The target was a CRM domain-containing protein from Lachnospiraceae, modelled with this sequence: MKSYIADSKMRARIRSAAQSIDPVLSIGKNALTPEFTHSVEEYMEKHEIMKINVLKNCDEDLRELGNTIAERSNTELVQIIGRKIVLYKPAKEEKNRAF

Its binding site had three parts: a mostly helical stretch from R13 to I21, a central segment from M44 to I49, and the C-terminal region from K89 to F99.

The binder was a 124-residue nanobody that started as: EVQLVESGGGLVQPGGSLRLSCAASGFTFRKGLMSWVRQAPGKGLEWIGRINVADDTYYNPSLESLVTISRDNSKNTLYLQMNSLRAEDTATYYCARRKIGLGGSSQLEGLDVWGQGTTVTVSS

Computed backbone of the complex, before any changes:
């Protein structure tokens, strides 16, 4: 699937913006469900960046978890910082895109 | 503390031009989503336009031919250039910062920091 992020400068802008964003969802052990994926999709209909907190009881490989969430929600994994996953999806309308 | 302070308003004759400034402090300006909004006396808020973190500009279609938004990141200053001014452009002009991460909302939604405004009067 084609990347939403055109180049490294764009990725750097998104990563910089993500520093000021609080997590809006948490995922724990065995919680990667269709319901969780739907919540990500719903949030990203109105937002371009999402941060997900991975709870300590989740022992998944964070990169594998992040890639799976991104793939199922049609978003792009931007970075993993500690136990936080950052996702990106551009706004539908170009005039609303921040990056 | 985040602050925005507009300046450059005043009395101008019809057909004239004016450049408004918005001095920003308390945040990393180059990372800000900055907007201009105006309010004519007795009217609601009207979105003028926005500049994003890649310096792309977007305008209210009804004003696009009359305005240009720019910024100087070295001076932490946002600008609004207005040309061919008319009496109906009499308004208080505000700069505002939009929350990062919003993707599909009204252009007036998510403006979390506002300046006090600067008044432009277009009159003979």
């Amino acid at each position: 699937m084609k990347s939403y992020i055109a180049d490294s400068k764009m990725r750097a802008r998104i990563r910089s913006a993500a520093q000021s964003i609080d997590p809006v969802l948490s995922i724990g052990k065995n919680a990667l469900t269709p319901e969780f994926t739907h919540s990500v999709e719903e949030y990203m209909e109105k937002h371009e960046i999402m941060k997900i907190n991975v709870l300590k009881n989740c022992d998944e490989d964070l990169r594998e978890l992040g890639n799976t969430i991104a793939e199922r929600s049609n978003t792009e994994l931007v970075q993993i910082i500690g136990r936080k996953i950052v996702l990106y999806k551009p706004a539908k309308e170009e005039k609303n895109r921040a990056f | 503390e985040v602050q925005l302070v507009e300046s450059g308003g005043g009395l101008v004759q019809p057909g004239g031009s004016l450049r408004l400034s918005c001095a920003a402090s308390g945040f990393t300006f180059r990372k800000g989503l900055m907007s201009w909004v105006r309010q004519a006396p007795g009217k609601g808020l009207e979105w003028i336009g926005r500049i994003n973190v890649a310096d792309d500009t977007y305008y209210n279609p009804s004003l696009e031919s009359l305005v240009t938004i720019s910024r100087d990141n070295s001076k932490n200053t946002l600008y609004l250039q207005m040309n061919s001014l008319r009496a109906e452009d009499t308004a208080t002009y505000y700069c505002a910062r939009r929350k990062i991460g919003l993707g599909g909302s009204s252009q007036l939604e998510g403006l979390d920091v506002w300046g006090q405004g600067t008044t432009v009067t277009v009159s003979s």

Numbering ran sequentially along each chain rather than by an antibody scheme. All structures and binding outcomes were computed, and none was tested experimentally. Each step changed the best design so far, and every swap was in the binder.

Step 1 was G101W, in CDR3, where the glycine formed a backbone-to-backbone hydrogen bond with target E48. The swap was predicted to weaken binding. The variant had no reliable pose, so its contacts could not be read. A backbone lying that close to the target may have left little room for an indole ring.

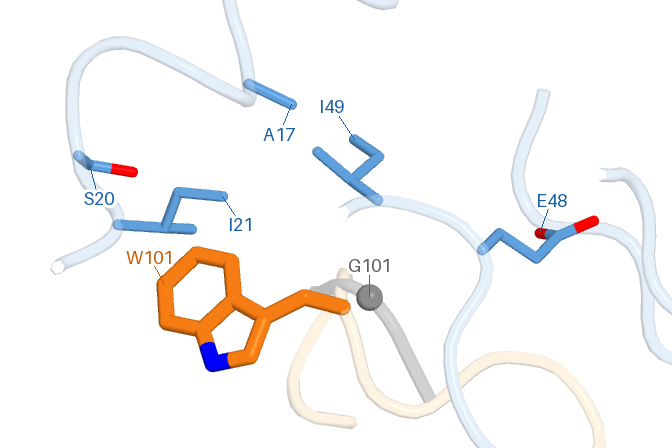
G101W near target A17, S20, I21, E48 and I49, with the old residue in gray, the new one in orange and the target's in blue. Each close-up shows one of several predicted models, with close polar atoms joined by dashes; the discussion ignores those that don't recur across predictions.

Step 2, S105H, replaced a CDR3 serine that only grazed target N96. With histidine installed, the nanobody was modelled as an inferior binder. It could not be placed with confidence, and the serine's faint contact did not explain the loss, although a small residue may have suited the loop's shape.

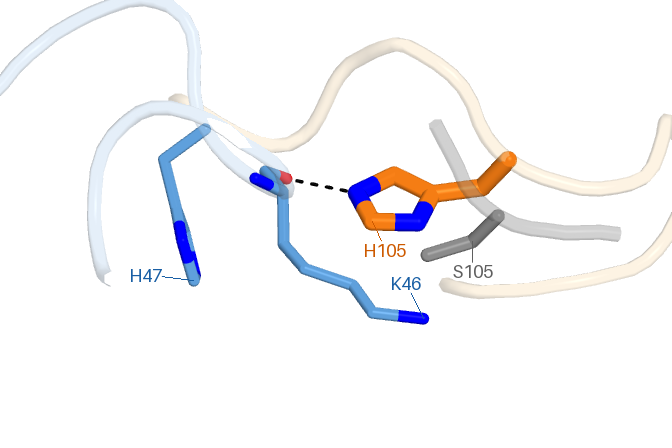
S105H beside target K46 and H47.

Step 3 was T57P, at a CDR2 position with no persistent target contact. Against the best design so far, it likely tied on predicted binding, and it was not kept. Proline made no lasting contact either. Binder N52 lost its hydrogen bond to the backbone of target R97, which suggested that this bond alone was not essential.

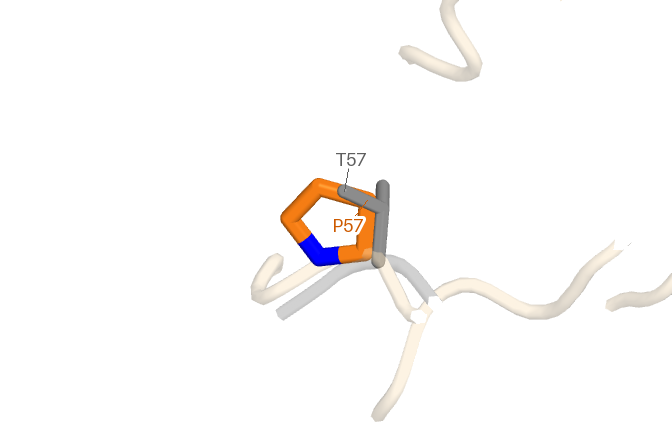
T57P, with no target residue near enough to be drawn.

Step 4 combined two CDR2 swaps, N52W/Y58E. N52 hydrogen-bonded to the backbone of target R97 and rested against A98, while Y58 bonded to the backbone of target E94 and lay along E94 and K95. Computed binding moved sharply downward. No dependable pose emerged. Crowding at position 52 or loss of the aromatic ring at 58 could have been responsible, but this step could not separate them.

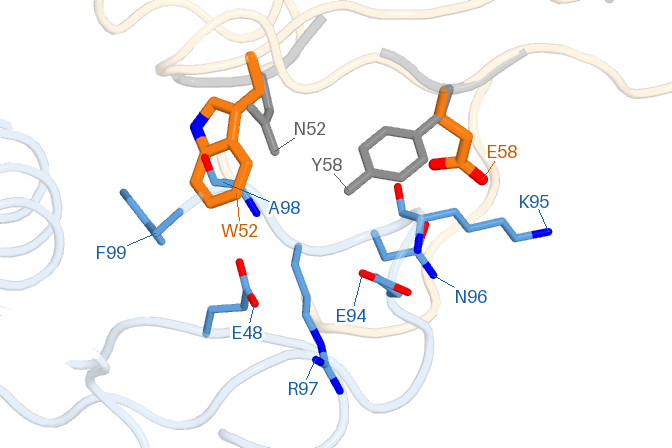
N52W/Y58E laid onto the earlier design's pose, with target E48 and E94 through F99.

Step 5, N52F/Q107H, changed the same asparagine together with a CDR3 glutamine that hydrogen-bonded to target N96. The pair seemed to hurt predicted binding badly. Again the complex was too uncertain to interpret. Both swaps altered polar groups facing the target's C-terminal region, and neither could be blamed from this result alone.

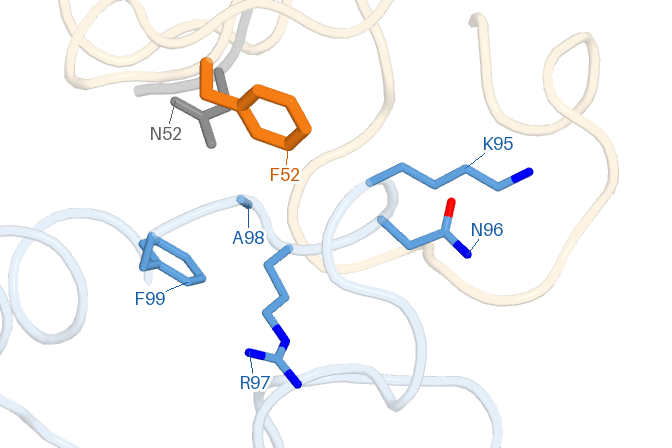
N52F from the double swap, laid onto the earlier design's pose beside target K95 through F99.

Step 6 was Y58Q alone, removing the ring that lay against target E94 and K95. It weakened predicted binding greatly and left no trustworthy pose. Glutamine can still form hydrogen bonds, so the likelier loss was tyrosine's broad, flat surface, which suits the aliphatic stems of glutamate and lysine. The earlier variant carrying Y58E fitted that reading.

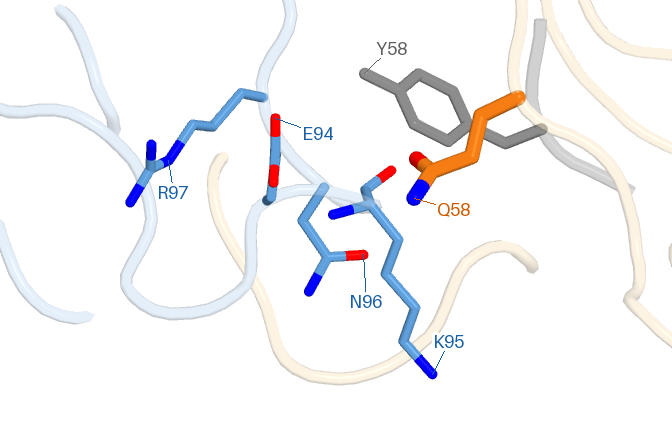
Y58Q with target E94, K95, N96 and R97.

Step 7, A54L, enlarged a CDR2 alanine that lightly brushed target R13, A98 and F99. With leucine in place, the design was expected to be a poorer binder. Its position on the target was uncertain. The gap there may have been wide enough for a methyl group but too narrow for a branched side chain.

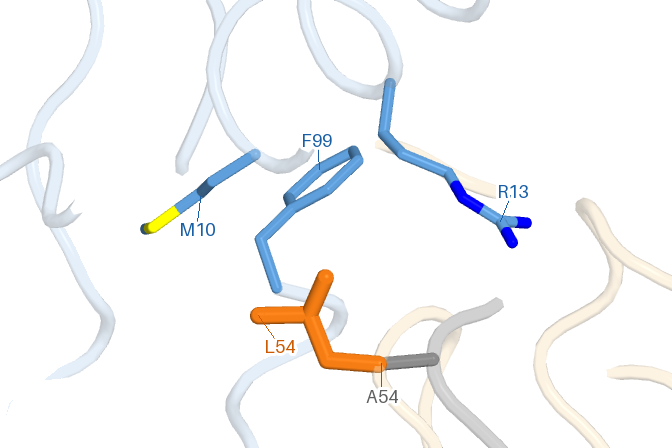
A54L near target M10, R13 and F99.

Step 8 was N52F by itself, at the asparagine that met target R97 and A98. Against the best design so far, still the starting sequence, it lost heavily on computed binding. There was no credible pose. N52F was thus sufficient for a large loss, leaving the effect of Q107H unknown. Every variant with an aromatic residue here had fared badly, probably because a ring did not fit so near the target's backbone.

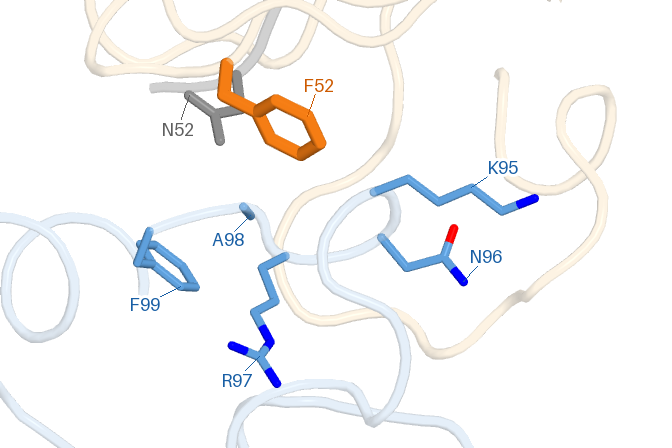
N52F alone, laid onto the earlier design's pose beside target K95 through F99.

Step 9 was K31N, in CDR1, where lysine hydrogen-bonded to target S16 and leaned against it. The direction of predicted binding was upward, and K31N was carried forward. Asparagine kept both interactions with S16, and binder L102 now settled against target H47. A shorter, neutral side chain may have made the same bond with less flexibility to give up, and without bringing positive charge to an arginine-rich helix.

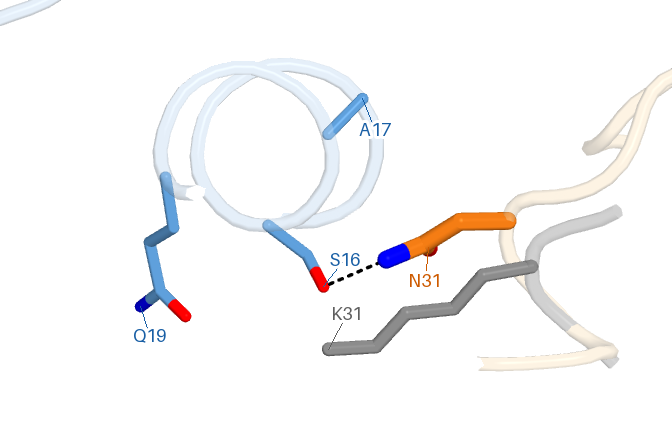
K31N beside target S16, A17 and Q19.

Step 10, I100V, trimmed a CDR3 isoleucine that by then only skimmed target A17, S20 and I21. The swap seemed binding-neutral in the model and was not retained. Valine sat against target A17 and I21, while binder N31 gained a bond to the backbone of target S16 and contact with A17. This nonpolar patch apparently accepted either branched side chain.

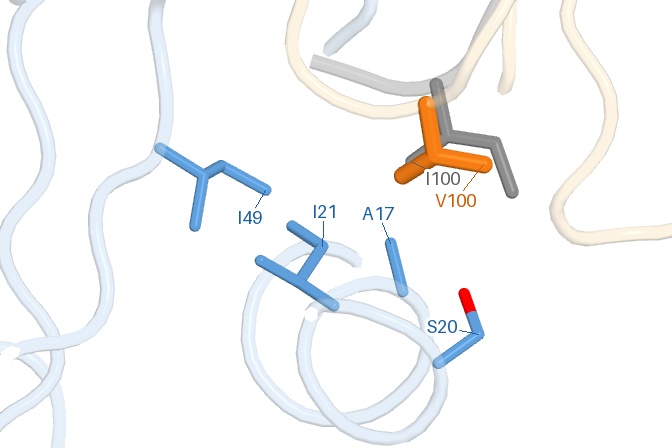
I100V with target A17, S20, I21 and I49.

Step 11 was G103S, at a CDR3 glycine whose backbone hydrogen-bonded to that of target K46. It had no appreciable effect on predicted binding, so glycine stayed. Serine preserved that bond, added others to the backbone of target E45, K46 and H47, and touched H47 and A91. The new bonds may only have repaid the cost of stripping water from the polar groups.

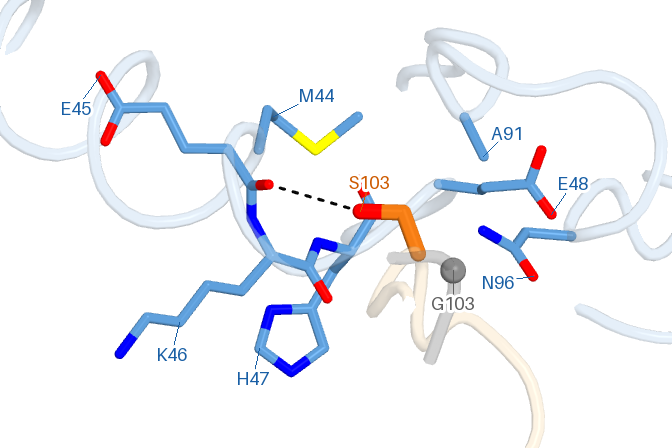
G103S among target M44 through E48, A91 and N96.

Step 12, G103K, replaced the same glycine opposite target K46. With lysine installed, the nanobody was predicted to be a superior binder, and K31N/G103K became the best design so far. Lysine kept the backbone pairing, hydrogen-bonded to the backbone of target M44, and lay against K46, H47, E48 and A91. Its length probably let it cover surface that serine could not, and its charge may have suited the nearby carbonyls and glutamates.

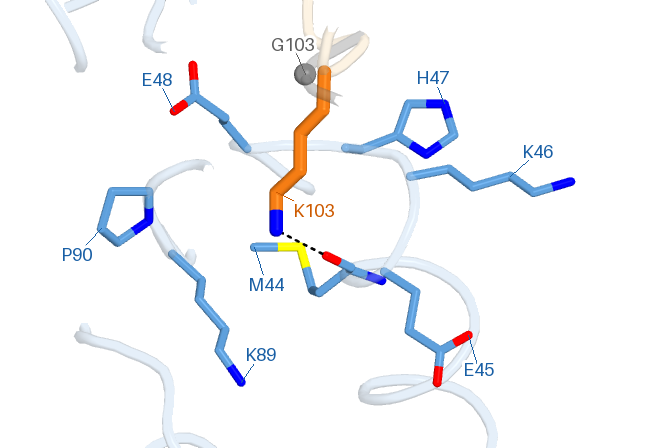
G103K among target M44 through E48, K89 and P90.

Step 13 was G101R, at the glycine paired with the backbone of target E48. Modelled binding went steeply downward. That hydrogen bond disappeared, and arginine made only glancing contact with target Y43, K46, H47 and E48. A new contact between binder I100 and target F99 did not compensate. Together with G101W, this suggested that large side chains here kept the two backbones apart.

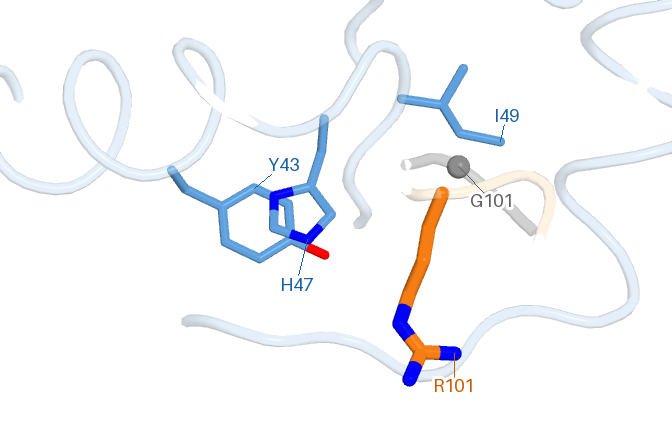
G101R near target Y43, H47 and I49.

Step 14 was G32Y/G104V. G32, in CDR1, had no stable target contact, and the backbone of G104, in CDR3, hydrogen-bonded to target N96. The pair seemed to help predicted binding greatly, and both swaps were kept. Valine retained the bond and added side-chain contact with N96, whereas tyrosine still made no regular contact with the target. Binder K103 gained bonds to the backbone of target K89 and P90, and binder Q107 to that of target K95, although binder L102 eased away from target H47. Replacing flexible glycines may have steadied the loops, but neither swap was tried alone, so neither could take the credit.

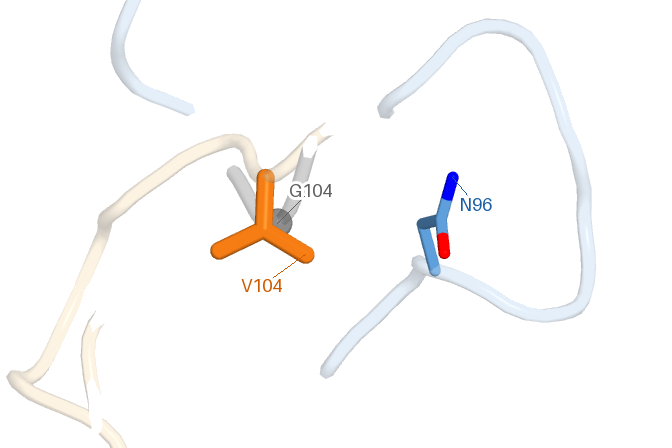
G104V beside target N96.

Step 15 was R50K/I100R. R50, in CDR2, hydrogen-bonded to the backbone of target K95, and I100 rested on target A17. Against the best design so far, the pair likely lost on predicted binding. K50 kept its bond, R100 bonded to target S20 and the A17 backbone while contacting A17 and I21, and binder L102 returned to target H47. However, binder V104 lost its hold on target N96, and binder Q107 its bond to target K95. Those losses may have outweighed the gains, though which swap caused them was unresolved.

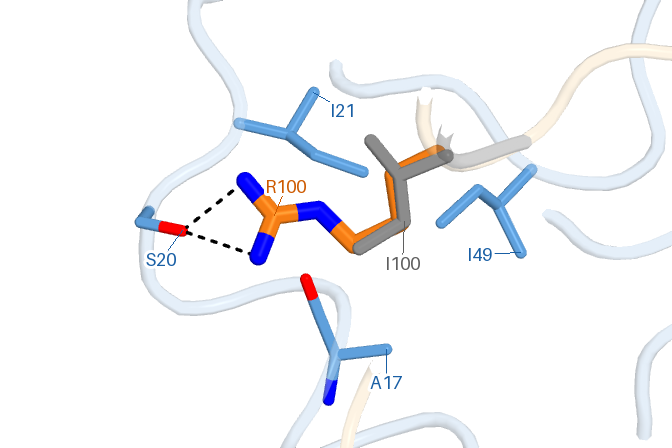
I100R with target A17, S20, I21 and I49.

Step 16, L102F, changed a CDR3 leucine in marginal contact with target K46 and H47. The swap weakened computed binding. Phenylalanine engaged those residues no more closely. Binder R50 gained a bond to target N96 and binder I100 met target I49, but binder K103 lost its bonds to target K89 and P90, as did binder V104 to target N96. The ring may have displaced its neighbours in the loop.

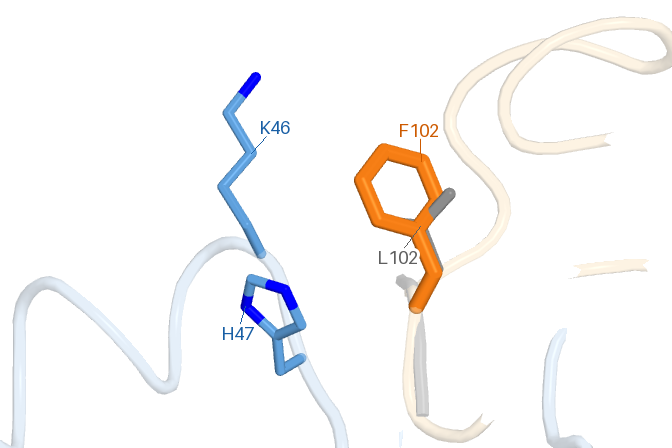
L102F beside target K46 and H47.

Step 17 was V53I, at a CDR2 valine that nestled against target R13, A98 and F99 and shared a backbone hydrogen bond with A98. With isoleucine there, the design was predicted to be an inferior binder. The local contacts were unchanged and did not explain the result. Farther away, binder L102 regained target H47, while binder V104 lost its interactions with target N96 and binder Q107 its bond to target K95. The added bulk perhaps shifted how the nanobody sat.

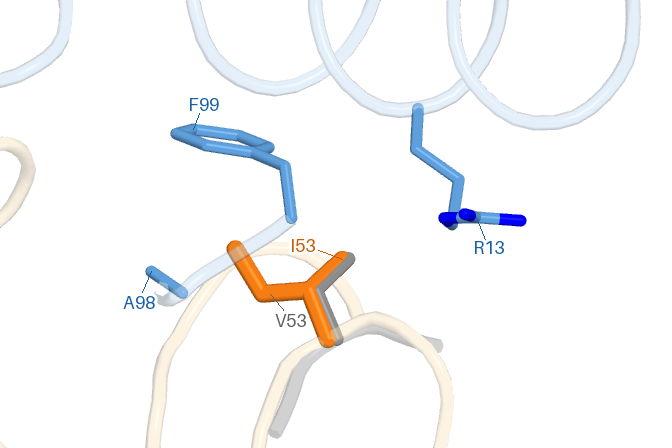
V53I with target R13, A98 and F99.

The best design overall carried K31N/G32Y/G103K/G104V. It had a confidently modelled interface and was predicted to bind far better than the start. Its sequence was: EVQLVESGGGLVQPGGSLRLSCAASGFTFRNYLMSWVRQAPGKGLEWIGRINVADDTYYNPSLESLVTISRDNSKNTLYLQMNSLRAEDTATYYCARRKIGLKVSSQLEGLDVWGQGTTVTVSS

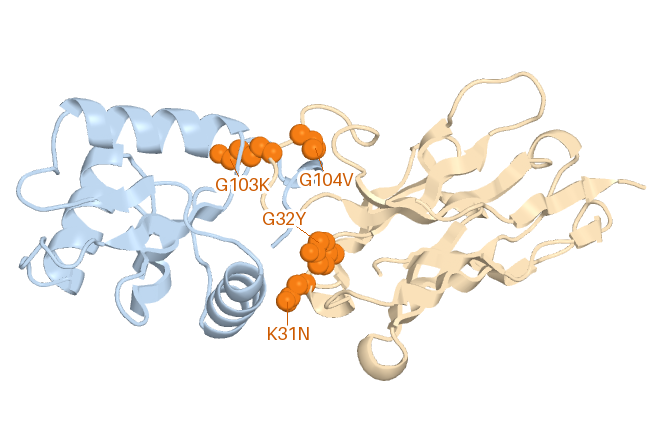
The whole final complex, with the target in pale blue, the binder in pale orange and the side chains that differ from the start as orange spheres.

The predictions favored a binder that hydrogen-bonded extensively to this target's backbone. Along the central segment, that meant glycine at binder position 101 and a long, positively charged lysine at 103. Against the first helix, they favored a short polar asparagine at binder position 31 and accepted isoleucine or valine at 100. The C-terminal region was best served by compact binder residues N52, V53 and A54, an aromatic Y58, and hydrogen bonds from R50 and Q107, with V104 favored in combination with Y32.

The predictions disfavored large side chains at binder positions 52 and 101, extra bulk at 53, 54, 102 and 105, and removal of the ring at 58. They also went against swaps that gained contacts elsewhere while loosening CDR3's hold around target N96.